Engineer: The target is a YcfA family protein from Cyanobacteriota: MPRKIREFKAEIAREGFVYLPKRGKGSHERWQHPLIKKTLTISGKDGDDVPFYLEKQLTKLLIELQQLRENQE

The starting nanobody, numbered sequentially like the target, is: QVQLVESGGGLVQAGGSLRLSCAASGLTSHIRISGWFRQAPGKEREFVAAISRGGLTNYADSVKGRFTISRDNSKNTQYLQMNSLKPEDTAVYYCAAFVVYTDPSYPPQWYWGQGTQVTVSS

Backbone model:
Amino acid sequence: MPRKIREFKAEIAREGFVYLPKRGKGSHERWQHPLIKKTLTISGKDGDDVPFYLEKQLTKLLIELQQLRENQE
Amino acid sequence: QVQLVESGGGLVQAGGSLRLSCAASGLTSHIRISGWFRQAPGKEREFVAAISRGGLTNYADSVKGRFTISRDNSKNTQYLQMNSLKPEDTAVYYCAAFVVYTDPSYPPQWYWGQGTQVTVSS
């Protein structure tokens, strides 16, 4: 059951991703986590379903973040 | 509730150095990530450097090898040492902290300082 883009953005904000607004065309949002080099690019409106590829990307990044947290302790 | 205050900005010639400081107050024991961002006139705010609680660092490619982030937990202060400064480093530099609370009624969030101006003349 896909969640909405709004809910996806709320989760990544809680994980420490920072929204990086760009001048110009506005439907694509770039989000970066300061501890990793990869960014998430989110297209679509807040009410749209999150596409499966974006959920897979987030899962991969959360695993990377968990490994960083374990190395800190 | 964390408050961040930057200092150490100023005018410097290209090739010079500056050290920025960011003093944190409030619930500072809950800071998980300390960072620096910058924004030049007419440009987007961009990532500069970050350090995790455990000391893992990350840098923007444009500053790697020239800038160093560090933290002194006994003073609740983070630093950005900026060497080999270039005119394109001219920006307002913002200190940032990502705080994770133990109380679930307070969501994790970033706190930001007011910014300190760095101007690099050619």

Analyst: Every structure and binding outcome here is predicted, with nothing measured.

Engineer: The first step is P108E+W110M, in CDR3. P108 rests against target R14, while W110 contacts target G16, V18 and P34 and hydrogen-bonds to the G16 backbone. What happens?

Analyst: Predicted affinity falls sharply, with no reliable placement of the nanobody, so the starting design remains the incumbent. Methionine lacks tryptophan's broad ring and hydrogen-bond donor, a plausible cost, though losing the rigid proline may also matter.

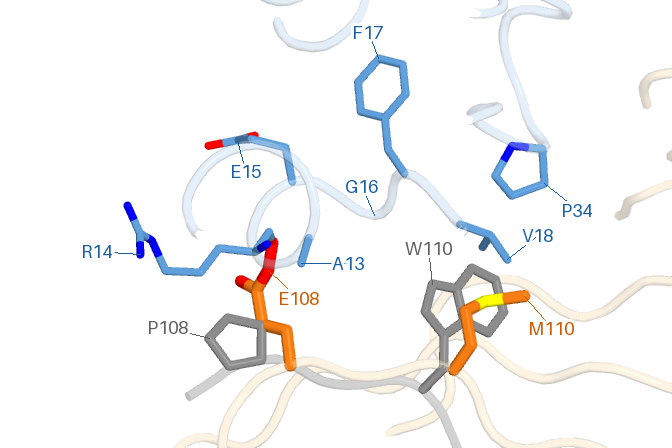
P108E+W110M near target R14, G16, V18 and P34, with old side chains gray, new ones orange and target residues blue. The close-ups each come from a single predicted structure, whose polar contacts are dashed; some don't hold up in repeat predictions, and the text doesn't count them.

Engineer: What about I33R+R53Y? I33 in CDR1 meets target L35, and R53 in CDR2 grazes target Q72.

Analyst: The pair is predicted to destabilize the complex severely, leaving its arrangement uncertain. A charged arginine probably suits the leucine less well than isoleucine does, but the tyrosine's share is unknown.

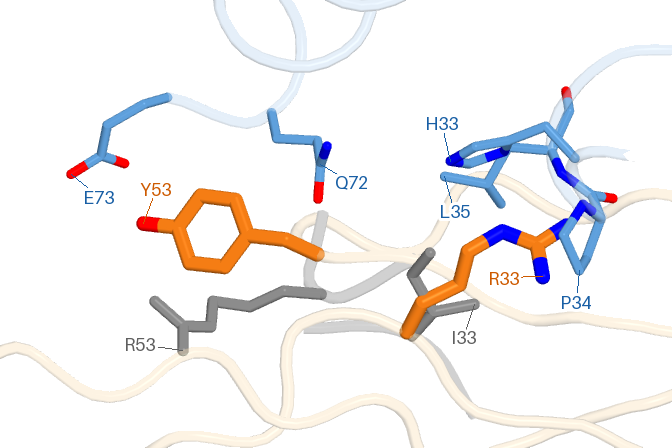
I33R+R53Y near target L35 and Q72, overlaid on the earlier pose.

Engineer: Next is N58L+F98T. N58 in CDR2 touches target L35 and hydrogen-bonds to the target's P34 backbone. F98 in CDR3 lies against target E15 and G16.

Analyst: This is expected to reduce affinity greatly, and no dependable binding mode emerges. Leucine's side chain cannot make that hydrogen bond, and threonine covers much less surface than phenylalanine. Either could be responsible.

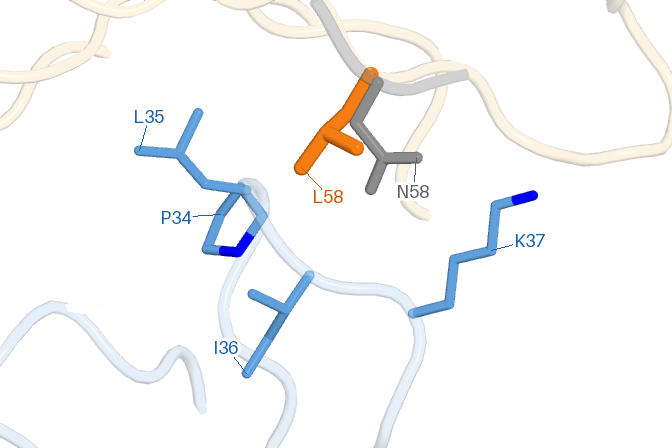
N58L beside target P34 and L35, overlaid on the earlier pose.

Engineer: And L56M+N58W, which replaces the same asparagine along with a CDR2 leucine touching target L68?

Analyst: Predicted affinity drops steeply, again without a trustworthy structure. Methionine is a mild change, so I suspect the rigid tryptophan fits poorly against the target's P34 loop.

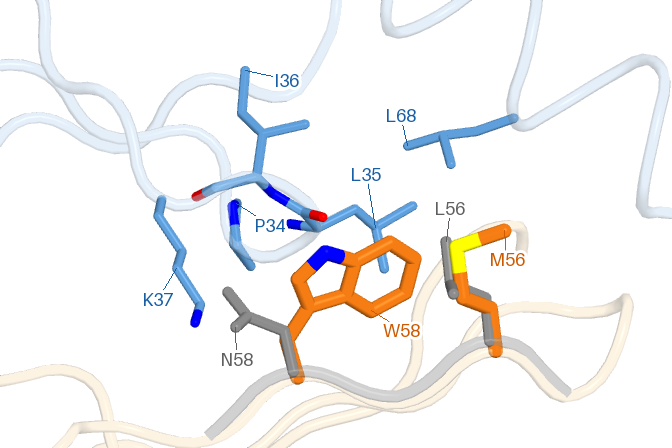
L56M+N58W near target P34, L35 and L68, overlaid on the earlier pose.

Engineer: How does S52N+T102S fare? S52 in CDR2 contacts target L35 and hydrogen-bonds to target Q72. T102 in CDR3 has no lasting contact.

Analyst: It is expected to enhance affinity and becomes the incumbent. N52 keeps the L35 contact, and S102 stays clear of the target. Binder positions 52 and 54 lose their hydrogen bonds to Q72, while binder Y59 gains a backbone hydrogen bond with target K37. CDR2 may settle differently, but these contacts do not clearly explain the gain.

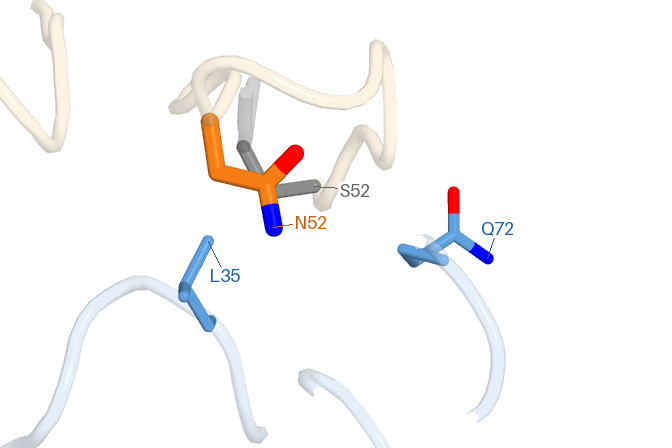
S52N beside target L35 and Q72.

Engineer: Then N52S+F98H restores the serine by target L35 and changes the ring against target E15 and G16.

Analyst: That is predicted to destabilize the complex badly, and the nanobody has no well-defined position. Undoing part of the previous step and making the ring smaller and more polar could both contribute.

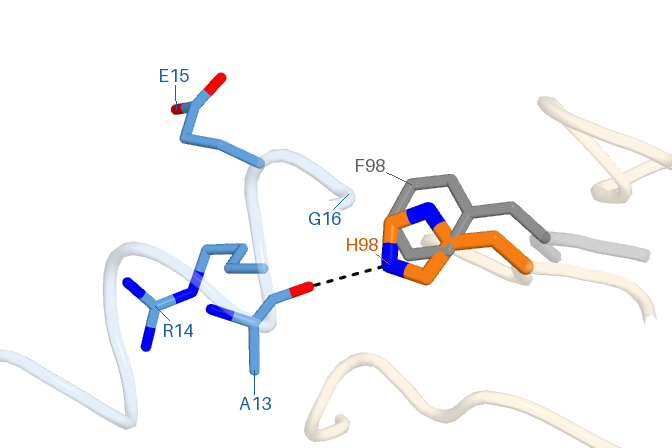
F98H near target A13, R14, E15 and G16.

Engineer: Suppose that ring substitution comes as S29G+F98H. S29 in CDR1 makes no persistent contact.

Analyst: Predicted affinity falls, though less drastically, and the incumbent stays. G29 makes no contact either. H98 keeps target G16 and hydrogen-bonds to the target's A13 backbone, but loses E15. Binder W110 adds a hydrogen bond to the target's F17 backbone. Extra hydrogen bonds may not repay the lost phenylalanine coverage, although glycine could also loosen CDR1.

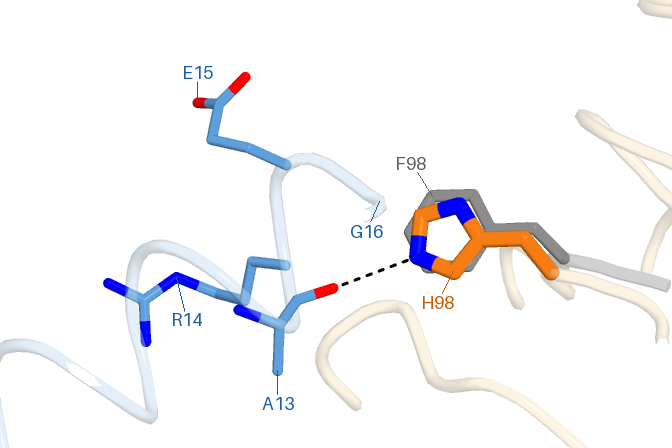
F98H with target A13, E15 and G16.

Engineer: What does L56F+N58R do? L56 now touches target L68 and Q72, and N58 still meets target L35 and the P34 backbone.

Analyst: Predicted affinity rises, making this the incumbent. F56 spans target L35 and L68. R58 lies along target P34, L35 and I36, hydrogen-bonding to the backbones of P34 and I36. Binder F37 picks up P34, N52 touches Q72, and G54 regains its Q72 bond, while Y59 loses its bond to K37. The ring probably covers both leucines well, and arginine's length and donors seem to suit the loop's exposed backbone. Neither can take sole credit.

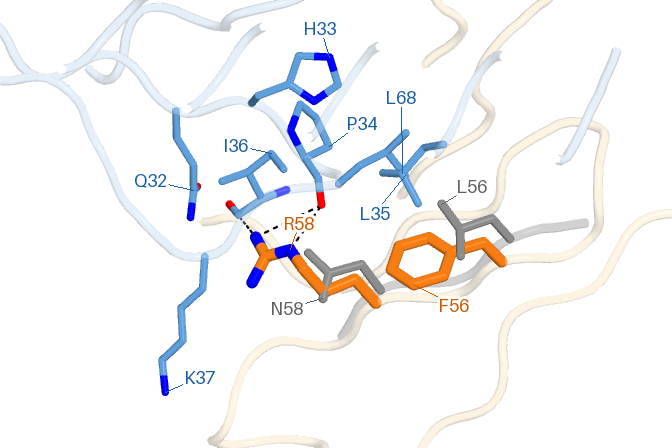
L56F+N58R with target P34, L35, I36 and L68.

Engineer: Consider A50L+R53K, both in CDR2. A50 sits against target P34, and R53 now has a backbone hydrogen bond with target Q72.

Analyst: The pair is expected to reduce affinity substantially, so it is dropped. L50 touches both P34 and L35, but K53 loses contact. Binder N52 leaves L35, G54 loses Q72, and F56 leaves L68. In the framework, Q39 gains a hydrogen bond to the target's P21 backbone, and E44 reaches target L20 and R30. The larger leucine may wedge CDR2 away, tilting the nanobody.

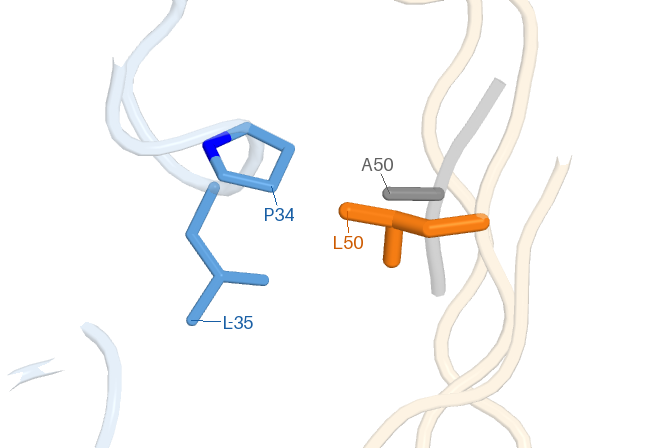
A50L beside target P34 and L35.

Engineer: And R58H+F98L? R58 holds the target's P34 to I36 stretch, and F98 covers target E15 and G16.

Analyst: Predicted affinity falls a long way, and the nanobody docks differently, with H58 against target K60 and L98 against target L62. Histidine lacks arginine's reach and leucine lacks the flat ring, so two supports of the earlier arrangement probably weaken together.

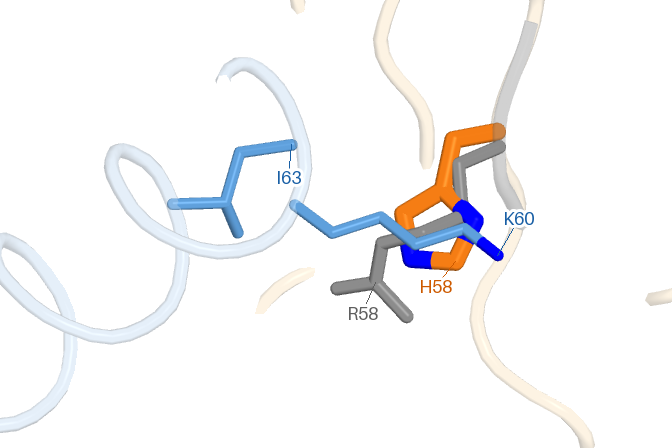
R58H near target K60 and I63, with the old binder overlaid on the new pose.

Engineer: Next comes R32G+F56I. R32 in CDR1 just brushes target Q72, and F56 bridges target L35 and L68.

Analyst: This is predicted to destabilize the complex, so the incumbent holds. G32 has no stable contact, and I56 touches L68 and Q72 but misses L35. Binder F37, G54 and P108 also lose target P34, Q72 and R14, respectively. Isoleucine seems too small to bridge the leucines, though a more flexible CDR1 could contribute.

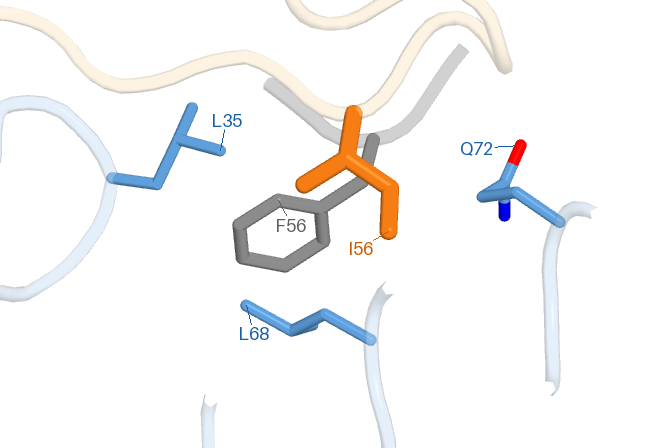
F56I among target L35, L68 and Q72.

Engineer: What about R32G's alternative, R32Q+G55Q? Besides that lightly touching arginine, it changes a CDR2 glycine with no regular target contact.

Analyst: It is expected to enhance affinity and takes over as the incumbent. Binder Q32 still only skims target Q72, and Q55 makes no lasting contact, so the contacts offer no explanation. Removing a positive charge near a basic target, or restraining CDR2, might help.

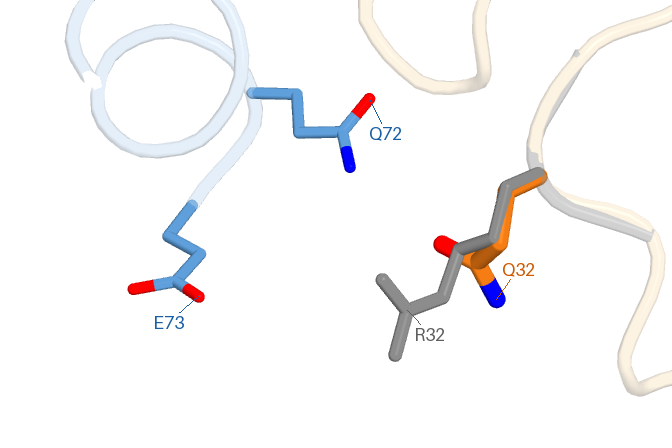
R32Q near target Q72 and E73.

Engineer: Then Q32W+A50D alters that glutamine near target Q72 and the alanine against target P34.

Analyst: Predicted affinity plunges, with no credible docking. Burying aspartate's charge against a proline is probably costly, and the bulky tryptophan may add to the problem.

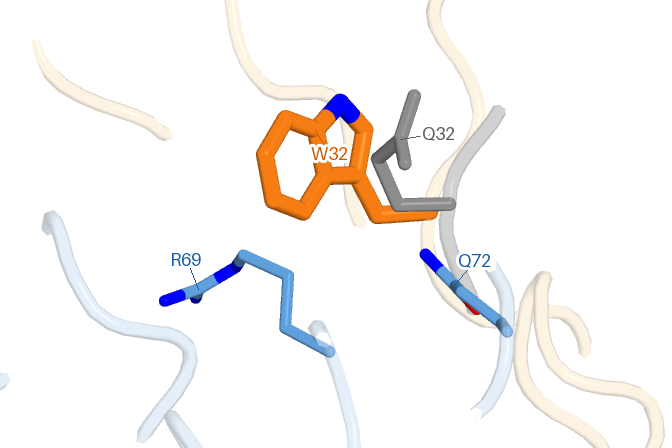
Q32W near target R69 and Q72, overlaid on the earlier pose.

Engineer: How about R53V+F98L? R53 has its backbone hydrogen bond with target Q72, and F98 still meets target E15 and G16.

Analyst: It is expected to reduce affinity heavily, and the binding geometry is unresolved. Branched valine might distort the CDR2 turn, while leucine may cover G16 less well than a flat ring.

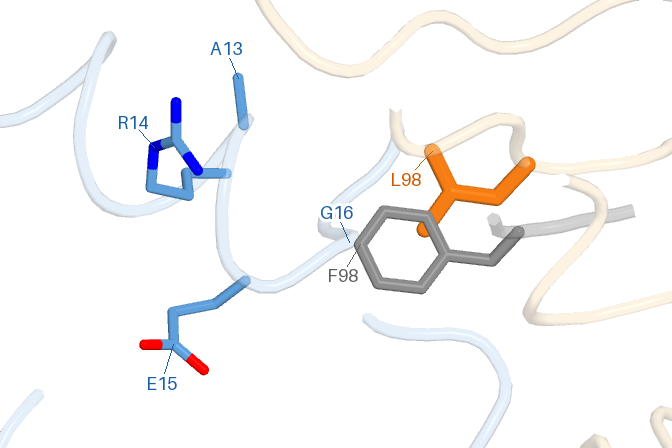
F98L near target R14, E15 and G16.

Engineer: And F98L+P108T, pairing that substitution with a change to the proline against target R14?

Analyst: Predicted affinity falls markedly, again with no convincing placement. Every replacement of F98 so far accompanies a loss, which suggests the phenylalanine matters, though it never changes alone. Threonine may also relax the shape of CDR3.

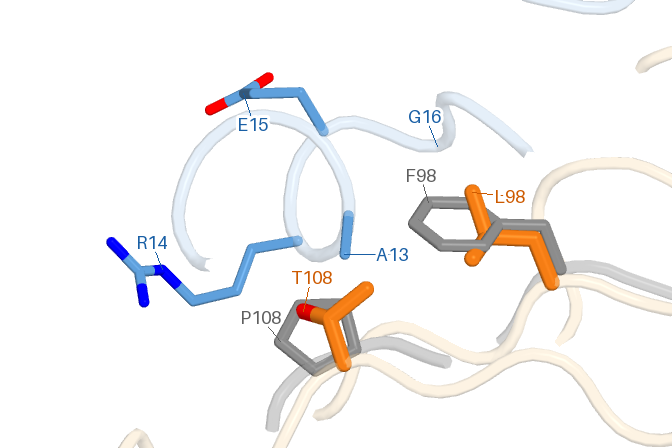
F98L+P108T near target R14, E15 and G16.

Engineer: What happens with A50T+G54L? A50 contacts target P34, and G54 has a backbone hydrogen bond with target Q72.

Analyst: The pair is predicted to destabilize the complex strongly, and the nanobody adopts another orientation. T50 only grazes target L35, and L54 just reaches target A13. Position 50 may have little spare room, and the turn may need glycine's backbone freedom.

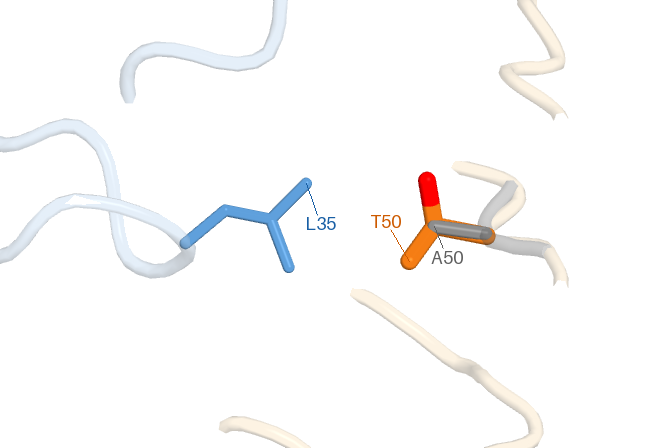
A50T near target L35, with the old binder overlaid on the new pose.

Engineer: Which design is best overall?

Analyst: The incumbent carrying R32Q+S52N+G55Q+L56F+N58R+T102S. Its predicted affinity is far above the starting design's, and its interface is modelled with confidence. Its sequence is: QVQLVESGGGLVQAGGSLRLSCAASGLTSHIQISGWFRQAPGKEREFVAAINRGQFTRYADSVKGRFTISRDNSKNTQYLQMNSLKPEDTAVYYCAAFVVYSDPSYPPQWYWGQGTQVTVSS

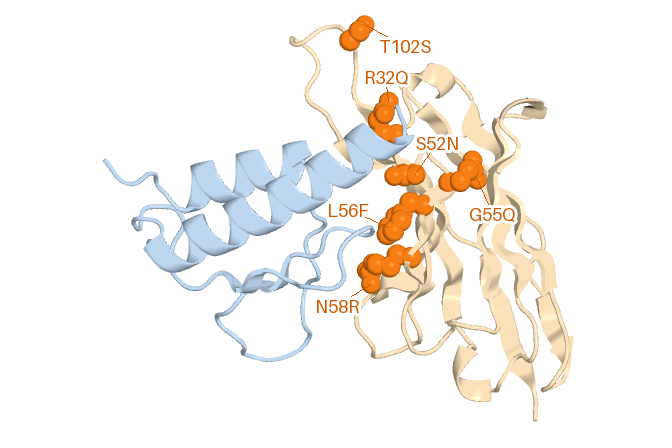
The final complex, with the target pale blue, the binder pale orange and side chains that differ from the start as orange spheres.

Engineer: What does this target want from a binder?

Analyst: The predictions favor close, largely nonpolar coverage of two patches. Around target P34 and L35, they favor hydrophobic I33, F37 and F47, a small alanine at 50 and asparagine at 52. An aromatic ring at 56 bridges target L35 and L68, and a long hydrogen-bond donor, arginine, at 58 follows the loop's backbone. Binder R53 and G54 hold target Q72 through backbone hydrogen bonds.

Across target R14 to V18, they favor F98, P108, W110 and W112, with W110 also bonding to the G16 backbone. At the edges, binder E44 and D61 form salt bridges with target R30 and K37.

They disfavor bulk or charge at 50, charge at 33, leucine or rings at 58, replacing R53 or G54, and smaller side chains at 56, 98 or 110. Because substitutions come in pairs, each single-position preference remains an inference.